# A nanobody against a DUF3572 family protein

The binder covers a largely helical surface of a DUF3572 family protein from Hyphomicrobiales, where nonpolar side chains and glycines lie among polar and charged residues.

Target sequence: MADAEDTAIAVLVWLAGEPELMGRFLALTGLEASNMRDAAKEPGFLAGVLGFLMNHEPTLMDFCAATDTKPETVARAFHALGGAGEAG

Starting nanobody: EVQLVESGGGVVQPGGSLRLSCAASGFTISSLSTYWYRQAAGIERELIASIDSEGNTYYVDSVKGRFTISRDNSENTMYLQMNSLRAEDTGLYYCTALEQVGPRGGFLRYRTYWGQGTLVTVSS

Predicted structure:
Amino acid sequence: MADAEDTAIAVLVWLAGEPELMGRFLALTGLEASNMRDAAKEPGFLAGVLGFLMNHEPTLMDFCAATDTKPETVARAFHALGGAGEAG
Amino acid sequence: EVQLVESGGGVVQPGGSLRLSCAASGFTISSLSTYWYRQAAGIERELIASIDSEGNTYYVDSVKGRFTISRDNSENTMYLQMNSLRAEDTGLYYCTALEQVGPRGGFLRYRTYWGQGTLVTVSS
């Protein structure tokens, strides 16, 4: 759990240095950049941050290369935070 | 209703090959990011391969060069071709799909669909 939250926070820190990706994230969520710090306190937001990476392979790989993180660690964190309900 | 059904598992000798299938219903297989997970006894399910809606693929190091993920849109099916199988490849193999169900209150929301799993046993 704490490791999963740390992973999601690392994604947010990385996104802060990626203006184009940050813009896409904000557009998808409807958030303003000024609201990100407060949003990061919510567990549901952190799961969504990881889902953003999971749903676009090139973005996931860029994050992992930049931070020396394995993609399977991101996937594990996503599920640990309960990022999606099980269907069926 | 979205469903995923895995098939193709079985018993095979080391060095052998198997092809797993993941038949999708309720969505077009190429419209979502889809994944293969593997669960060995006593271990959490772990991502081993993925393909996103744009066709970009990822493989974990332990399977890279041996496994190939693909899709056949006419059959609405994802495949995992497994070559040069090893004893450590033994486990339950699940296919999954990730659906964005839209933002809600500024948060991205997702739903993960899981198949039932198909068993692969690599033994001499």
């Amino acid at each position: 759990m704490a490791d999963a939250e740390d992973t999601a926070i690392a994604v947010l820190v990385w996104l802060a240095g990626e203006p184009e990706l940050m813009g896409r994230f904000l557009a998808l969520t409807g958030l303003e950049a000024s609201n990100m710090r407060d949003a990061a306190k919510e567990p549901g937001f952190l799961a969504g941050v990881l889902g953003f990476l999971m749903n676009h392979e090139p973005t996931l790989m860029d994050f992992c290369a930049a931070t020396d993180t394995k993609p399977e660690t991101v996937a594990r964190a996503f599920h640990a935070l309960g990022g999606a309900g099980e269907a069926g | 209703e979205v469903q995923l059904v895995e098939s193709g598992g079985g018993v095979v000798q080391p060095g052998g090959s198997l092809r797993l299938s993941c038949a999708a219903s309720g969505f077009t297989i190429s419209s979502l990011s889809t994944y293969w997970y593997r669960q060995a006894a006593g271990i959490e399910r772990e991502l081993i391969a993925s393909i996103d809606s744009e066709g970009n693929t990822y493989y974990v190091d332990s399977v890279k060069g041996r496994f190939t993920i693909s899709r056949d849109n006419s059959e609405n099916t994802m495949y995992l071709q497994m070559n040069s199988l090893r004893a450590e490849d033994t486990g339950l193999y699940y296919c999954t799909a990730l659906e964005q169900v839209g933002p809600r209150g500024g948060f991205l929301r997702y739903r993960t669909y899981w198949g039932q799993g198909t068993l692969v046993t690599v033994s001499s």

All structures and binding effects described here are computed, and none is measured. Numbering runs sequentially along each chain rather than by an antibody scheme. Each design makes replacements in the incumbent, the best binder so far.

## CDR3 and the central helices

What does Y110→T + Y113→R, both in CDR3, do to the starting design?

Prediction: Computed binding goes down sharply, and the starting design stays. Binder Y110 lies against target G48, G51, N55 and F78 and hydrogen-bonds to the backbone of G51 and F52, whereas binder Y113 only grazes target A87. The variant cannot be placed reliably, but the missing ring at 110 is the likelier cause.

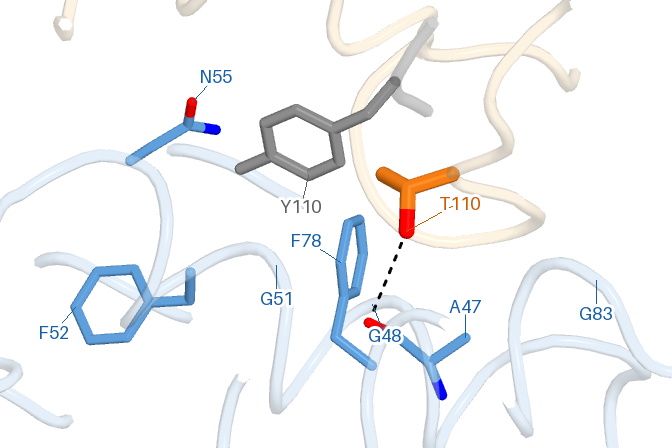
Y110→T near target G48, G51, F52, N55 and F78, with the old side chain gray, the new one orange and target residues blue. Here and below, any dashes link polar atoms that lie close in one sampled model; the description keeps to bonds found in a majority of the models.

How does Y58→E + Y110→E fare?

Prediction: Predicted affinity is much lower. Binder Y58, in CDR2, rests on target M61 and P71 and hydrogen-bonds to E72. No dependable structure emerges, but both glutamates would bring charge to partly nonpolar surfaces, and binder E58 could repel target E72.

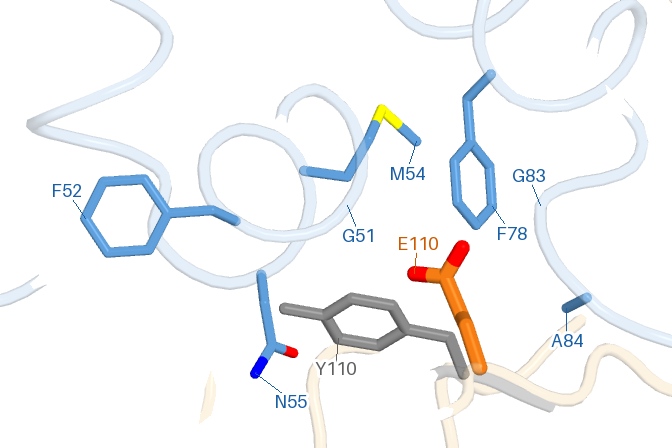
Y110→E, laid onto the earlier design's pose, near target G51, F52, N55 and F78.

What follows from Y110→F + R111→V?

Prediction: Predicted binding is improved, and this design becomes the incumbent. Binder F110 keeps the packing on target G48, G51, N55 and F78 without the hydrogen bonds, suggesting that the ring matters more than the hydroxyl. Binder position 111 has no lasting target contact before or after. The contacts do not explain the gain, and neither replacement is isolated.

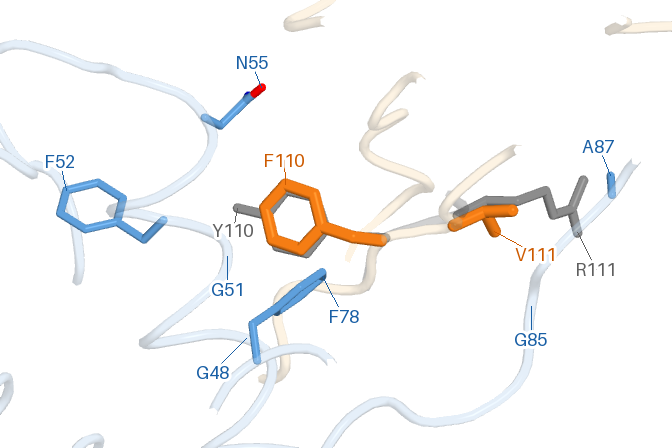
Y110→F + R111→V with target G48, G51, N55, F78, G85 and A87.

## The central helices and neighboring loops

What happens with S33→I + F107→T, in CDR1 and CDR3?

Prediction: The pair is predicted to stabilize the complex and is carried forward. Binder I33 gives up serine's hydrogen bonds to target N55 and only brushes the surface. Binder T107 keeps target G44 and F45 but leaves E42. Some CDR2 contacts with target E57 and P58 disappear, while binder F110 gains packing on target A84 and a backbone hydrogen bond with G85. A small shift in seating may account for the benefit.

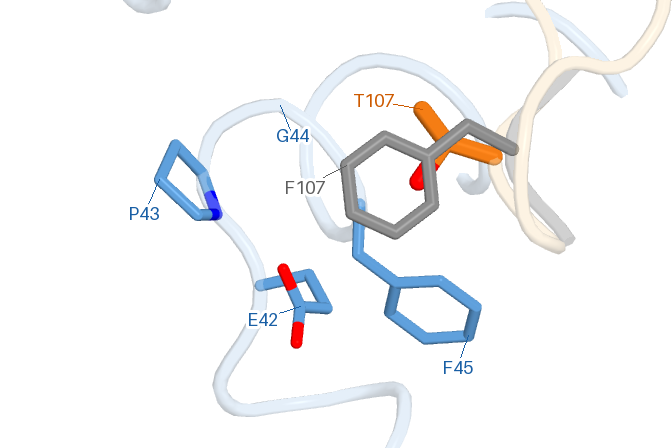
F107→T beside target E42, P43, G44 and F45.

How does the complex respond to L98→A + T107→I in CDR3?

Prediction: Predicted binding is greatly reduced. Binder L98 spans target M54, N55 and F78, but alanine scarcely reaches N55. Binder I107 adds contact with target E42, while the salt bridge from binder E46 to target R76 is lost. A gap left at 98 is a plausible cause.

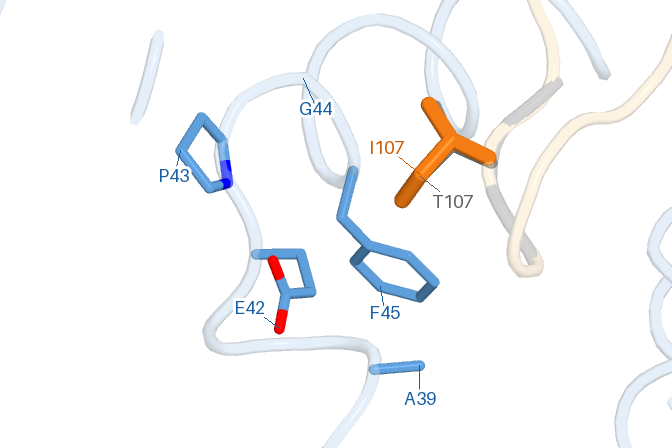
T107→I beside target E42, G44 and F45.

What is the effect of Y58→M + L98→F?

Prediction: Predicted binding is essentially unchanged, so the incumbent stays. Binder M58 still covers target M61 and P71 but loses the hydrogen bonds to E57 and E72. Binder F98 keeps leucine's partners and adds target G51. Both may be tolerated, or a gain may offset a loss.

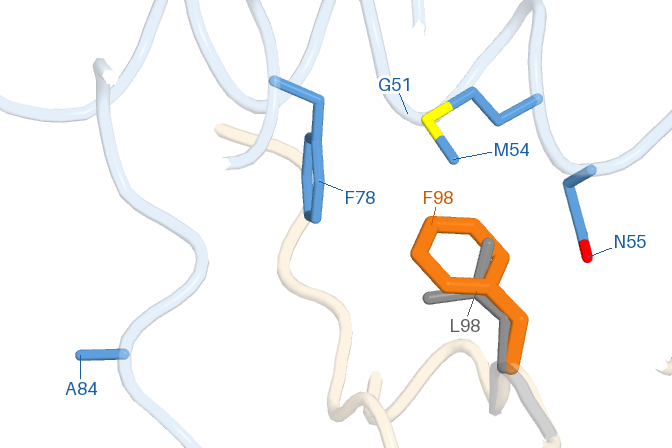
L98→F among target G51, M54, N55 and F78.

What does S50→G + L108→D + F110→T do?

Prediction: The design is a far poorer predicted binder, with no trustworthy placement. In the incumbent, S50 of CDR2 hydrogen-bonds to target E57, and L108 of CDR3 nestles among target F25, L28, T29, G48 and F52. Losing that hydroxyl, burying a charge and removing the ring at 110 could each contribute.

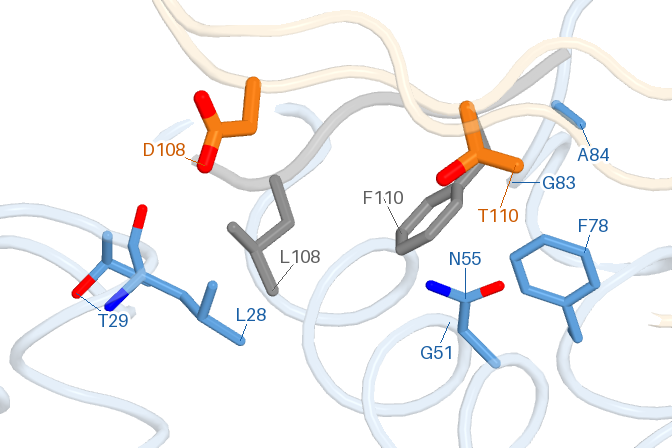
L108→D + F110→T, laid onto the earlier design's pose, near target L28, T29, G51, N55 and F78.

How does Q100→H + Y113→N, both in CDR3, compare?

Prediction: Computed binding goes down steeply, and the binder's position becomes uncertain. In the incumbent, Q100 only skims target L28 and N55, and Y113 leans on target A87. These modest contacts do not explain so large a loss.

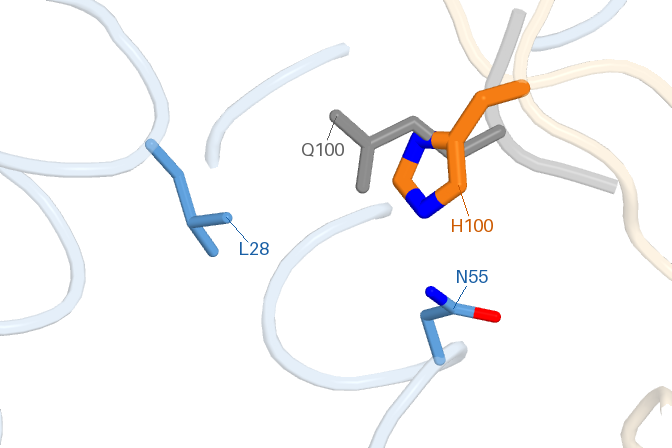
Q100→H, laid onto the earlier design's pose, near target L28 and N55.

What comes of T107→Y + F110→V?

Prediction: The replacements are predicted to destabilize the complex severely. Binder Y107 adds target E42 and P43, with a hydrogen bond to the P43 backbone. Binder V110, however, keeps only target G51 and F78, losing N55, A84 and G85. Binder L98 and L108 also lose contacts, so the central packing seems to outweigh gains at the loop.

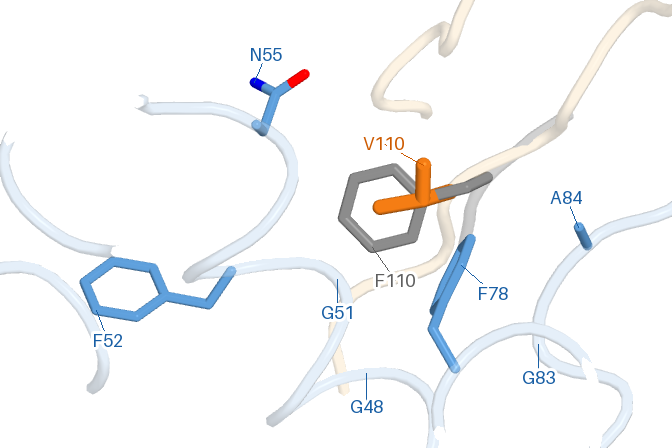
F110→V near target G51, N55, F78 and A84.

## The CDR2 and CDR3 contact patches

What does Y58→W + F110→I change?

Prediction: Predicted affinity is far lower, and no reliable complex is obtained. Tryptophan may crowd target M61 and P71. Isoleucine is nonpolar but branched, and probably cannot lie over target G51 as a flat ring does.

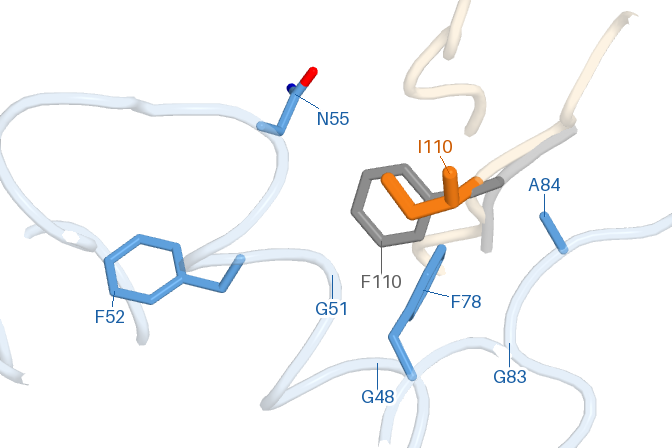
F110→I, laid onto the earlier design's pose, near target G48, G51, N55 and F78.

What happens with Y58→R + V111→E?

Prediction: Predicted binding is reduced. Binder R58 touches target E57 and M61 but loses P71 and tyrosine's hydrogen bonds, while binder E111 stays peripheral. Binder E46 loses its salt bridge to target R76, and binder T112 its backbone bond to target A87. Either new charge could be responsible.

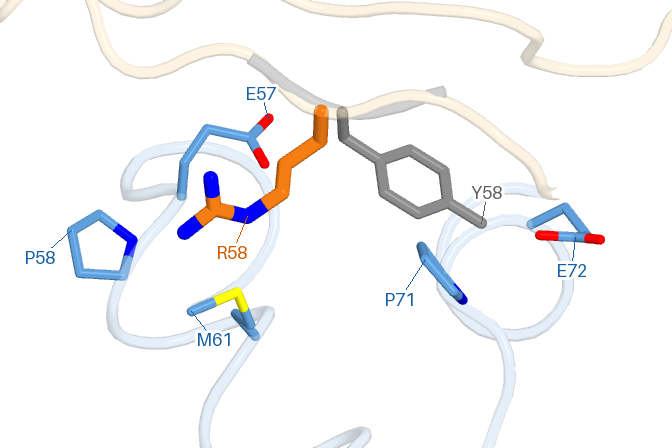
Y58→R among target E57, M61, P71 and E72.

How does G102→P + G106→S + T107→I, all in CDR3, fare?

Prediction: Computed binding goes up, giving a new incumbent. Binder S106 settles on target T29 and L31, which glycine hardly reaches, and binder I107 keeps target G44 and F45. Binder Q100 gains a hydrogen bond to target N55 and binder T112 meets target H79, although other contacts lapse, including binder P103 on target T29. Binder P102 has no persistent target contact. Replacing the glycines may stiffen the loop, but the credit cannot be divided.

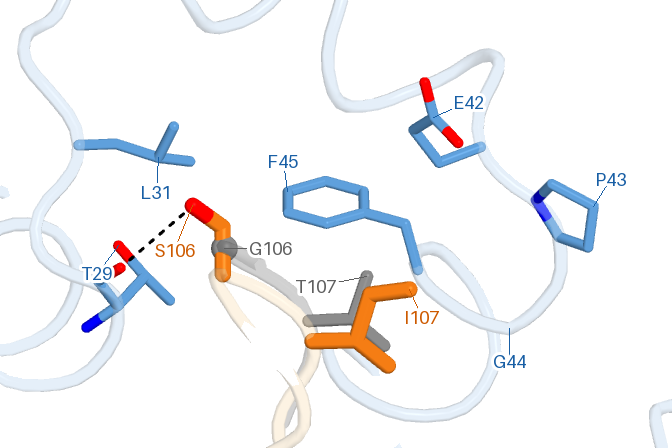
G106→S + T107→I beside target T29, L31, G44 and F45.

What follows from Q100→L + F110→Q?

Prediction: This is a much poorer predicted binder. Binder L100 cannot make the side-chain hydrogen bond to target N55. Binder Q110 holds only target G51, losing N55, F78 and G85, so a flexible polar side chain appears to be a poor substitute for the ring.

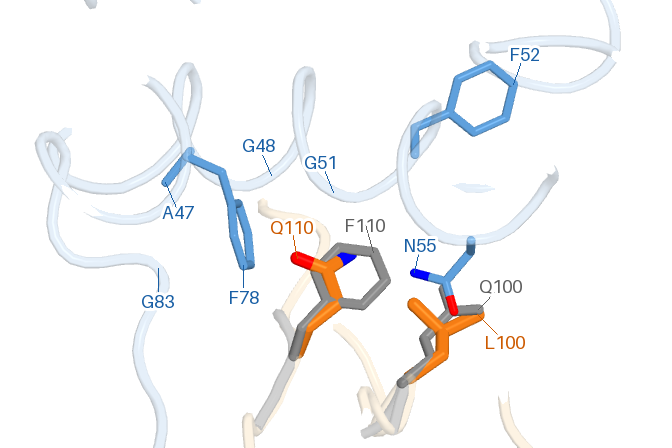
Q100→L + F110→Q near target G51, N55 and F78.

What is the effect of Y58→F + S106→F?

Prediction: Predicted affinity is about the same, and the incumbent stays. Binder F58 keeps target M61 and P71, exchanging the hydrogen bond to E72 for contacts with E57. Binder F106 extends to target A39, E42 and F45, yet the wider contact comes with no net benefit.

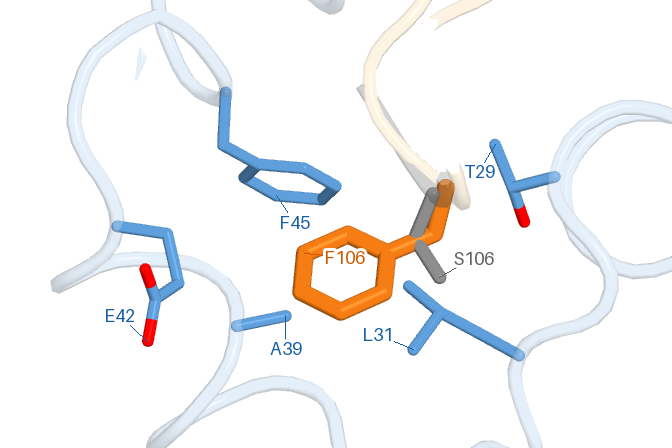
S106→F among target T29, L31, A39, E42 and F45.

What does L98→G + S106→G do?

Prediction: Predicted binding is strongly reduced. Binder G98 loses target M54 and F78, binder G106 loosens from target T29 and L31, and binder Q100 loses its bond to target N55. Earlier incumbents manage with G106, which points to position 98, as does the alanine design.

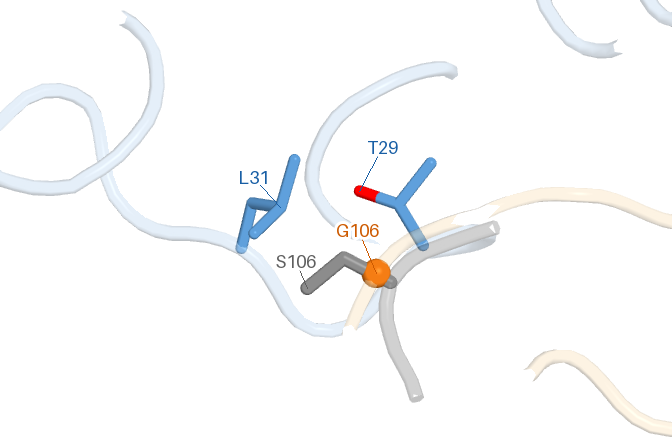
S106→G beside target T29 and L31.

How does D52→E + L108→F, in CDR2 and CDR3, compare?

Prediction: Computed binding goes down. Binder E52 still meets target E57, and binder F108 keeps leucine's partners. Binder D61 gains a salt bridge to target K70, but binder Y35 loses its hydrogen bond to the target M54 backbone, and binder N56 leaves target E57. The larger side chains may nudge the binder out of its seat.

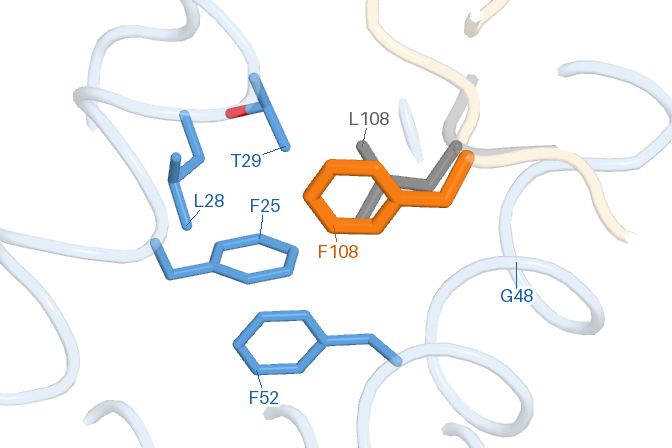
L108→F among target F25, L28, T29, G48 and F52.

## The whole interface

The best design carries S33→I + G102→P + G106→S + F107→I + Y110→F + R111→V, and its predicted affinity is much higher than the starting design's.

Final sequence: EVQLVESGGGVVQPGGSLRLSCAASGFTISSLITYWYRQAAGIERELIASIDSEGNTYYVDSVKGRFTISRDNSENTMYLQMNSLRAEDTGLYYCTALEQVPPRGSILRFVTYWGQGTLVTVSS

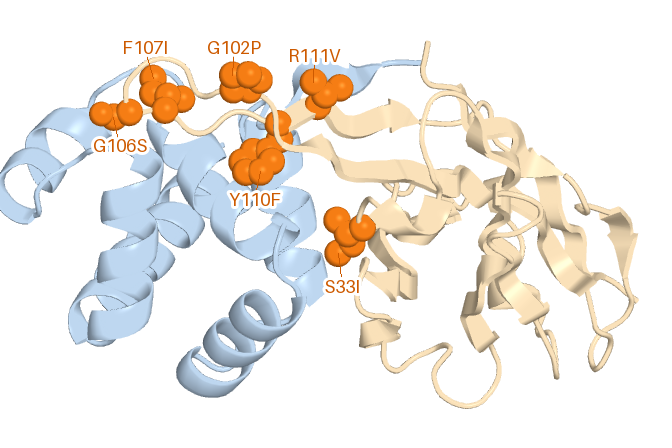
The final complex, with the target pale blue, the binder pale orange and side chains that differ from the start as orange spheres.

Because replacements always come in groups, the preferences at single positions are inferred. The predictions favor a nonpolar CDR3 core: phenylalanine at 110 over target G51, N55 and F78, a bulky side chain at 98 against target M54 and F78, and leucine at 108 beside target F25, L28 and F52. Around that core they favor tyrosine, phenylalanine or methionine at 58, and a loop combining P102, S106 and I107. The best design also keeps polar links from binder Y35, Y37, E46, S50 and Q100 to target M54, H79, R76, E57 and N55, respectively.

The predictions disfavor a nonaromatic residue at 110, a tiny one at 98, charge at 58 or 108, and the pair Q100→H + Y113→N. Extra bulk at 106 or 107 adds contact but shows no predicted benefit in the combinations tried.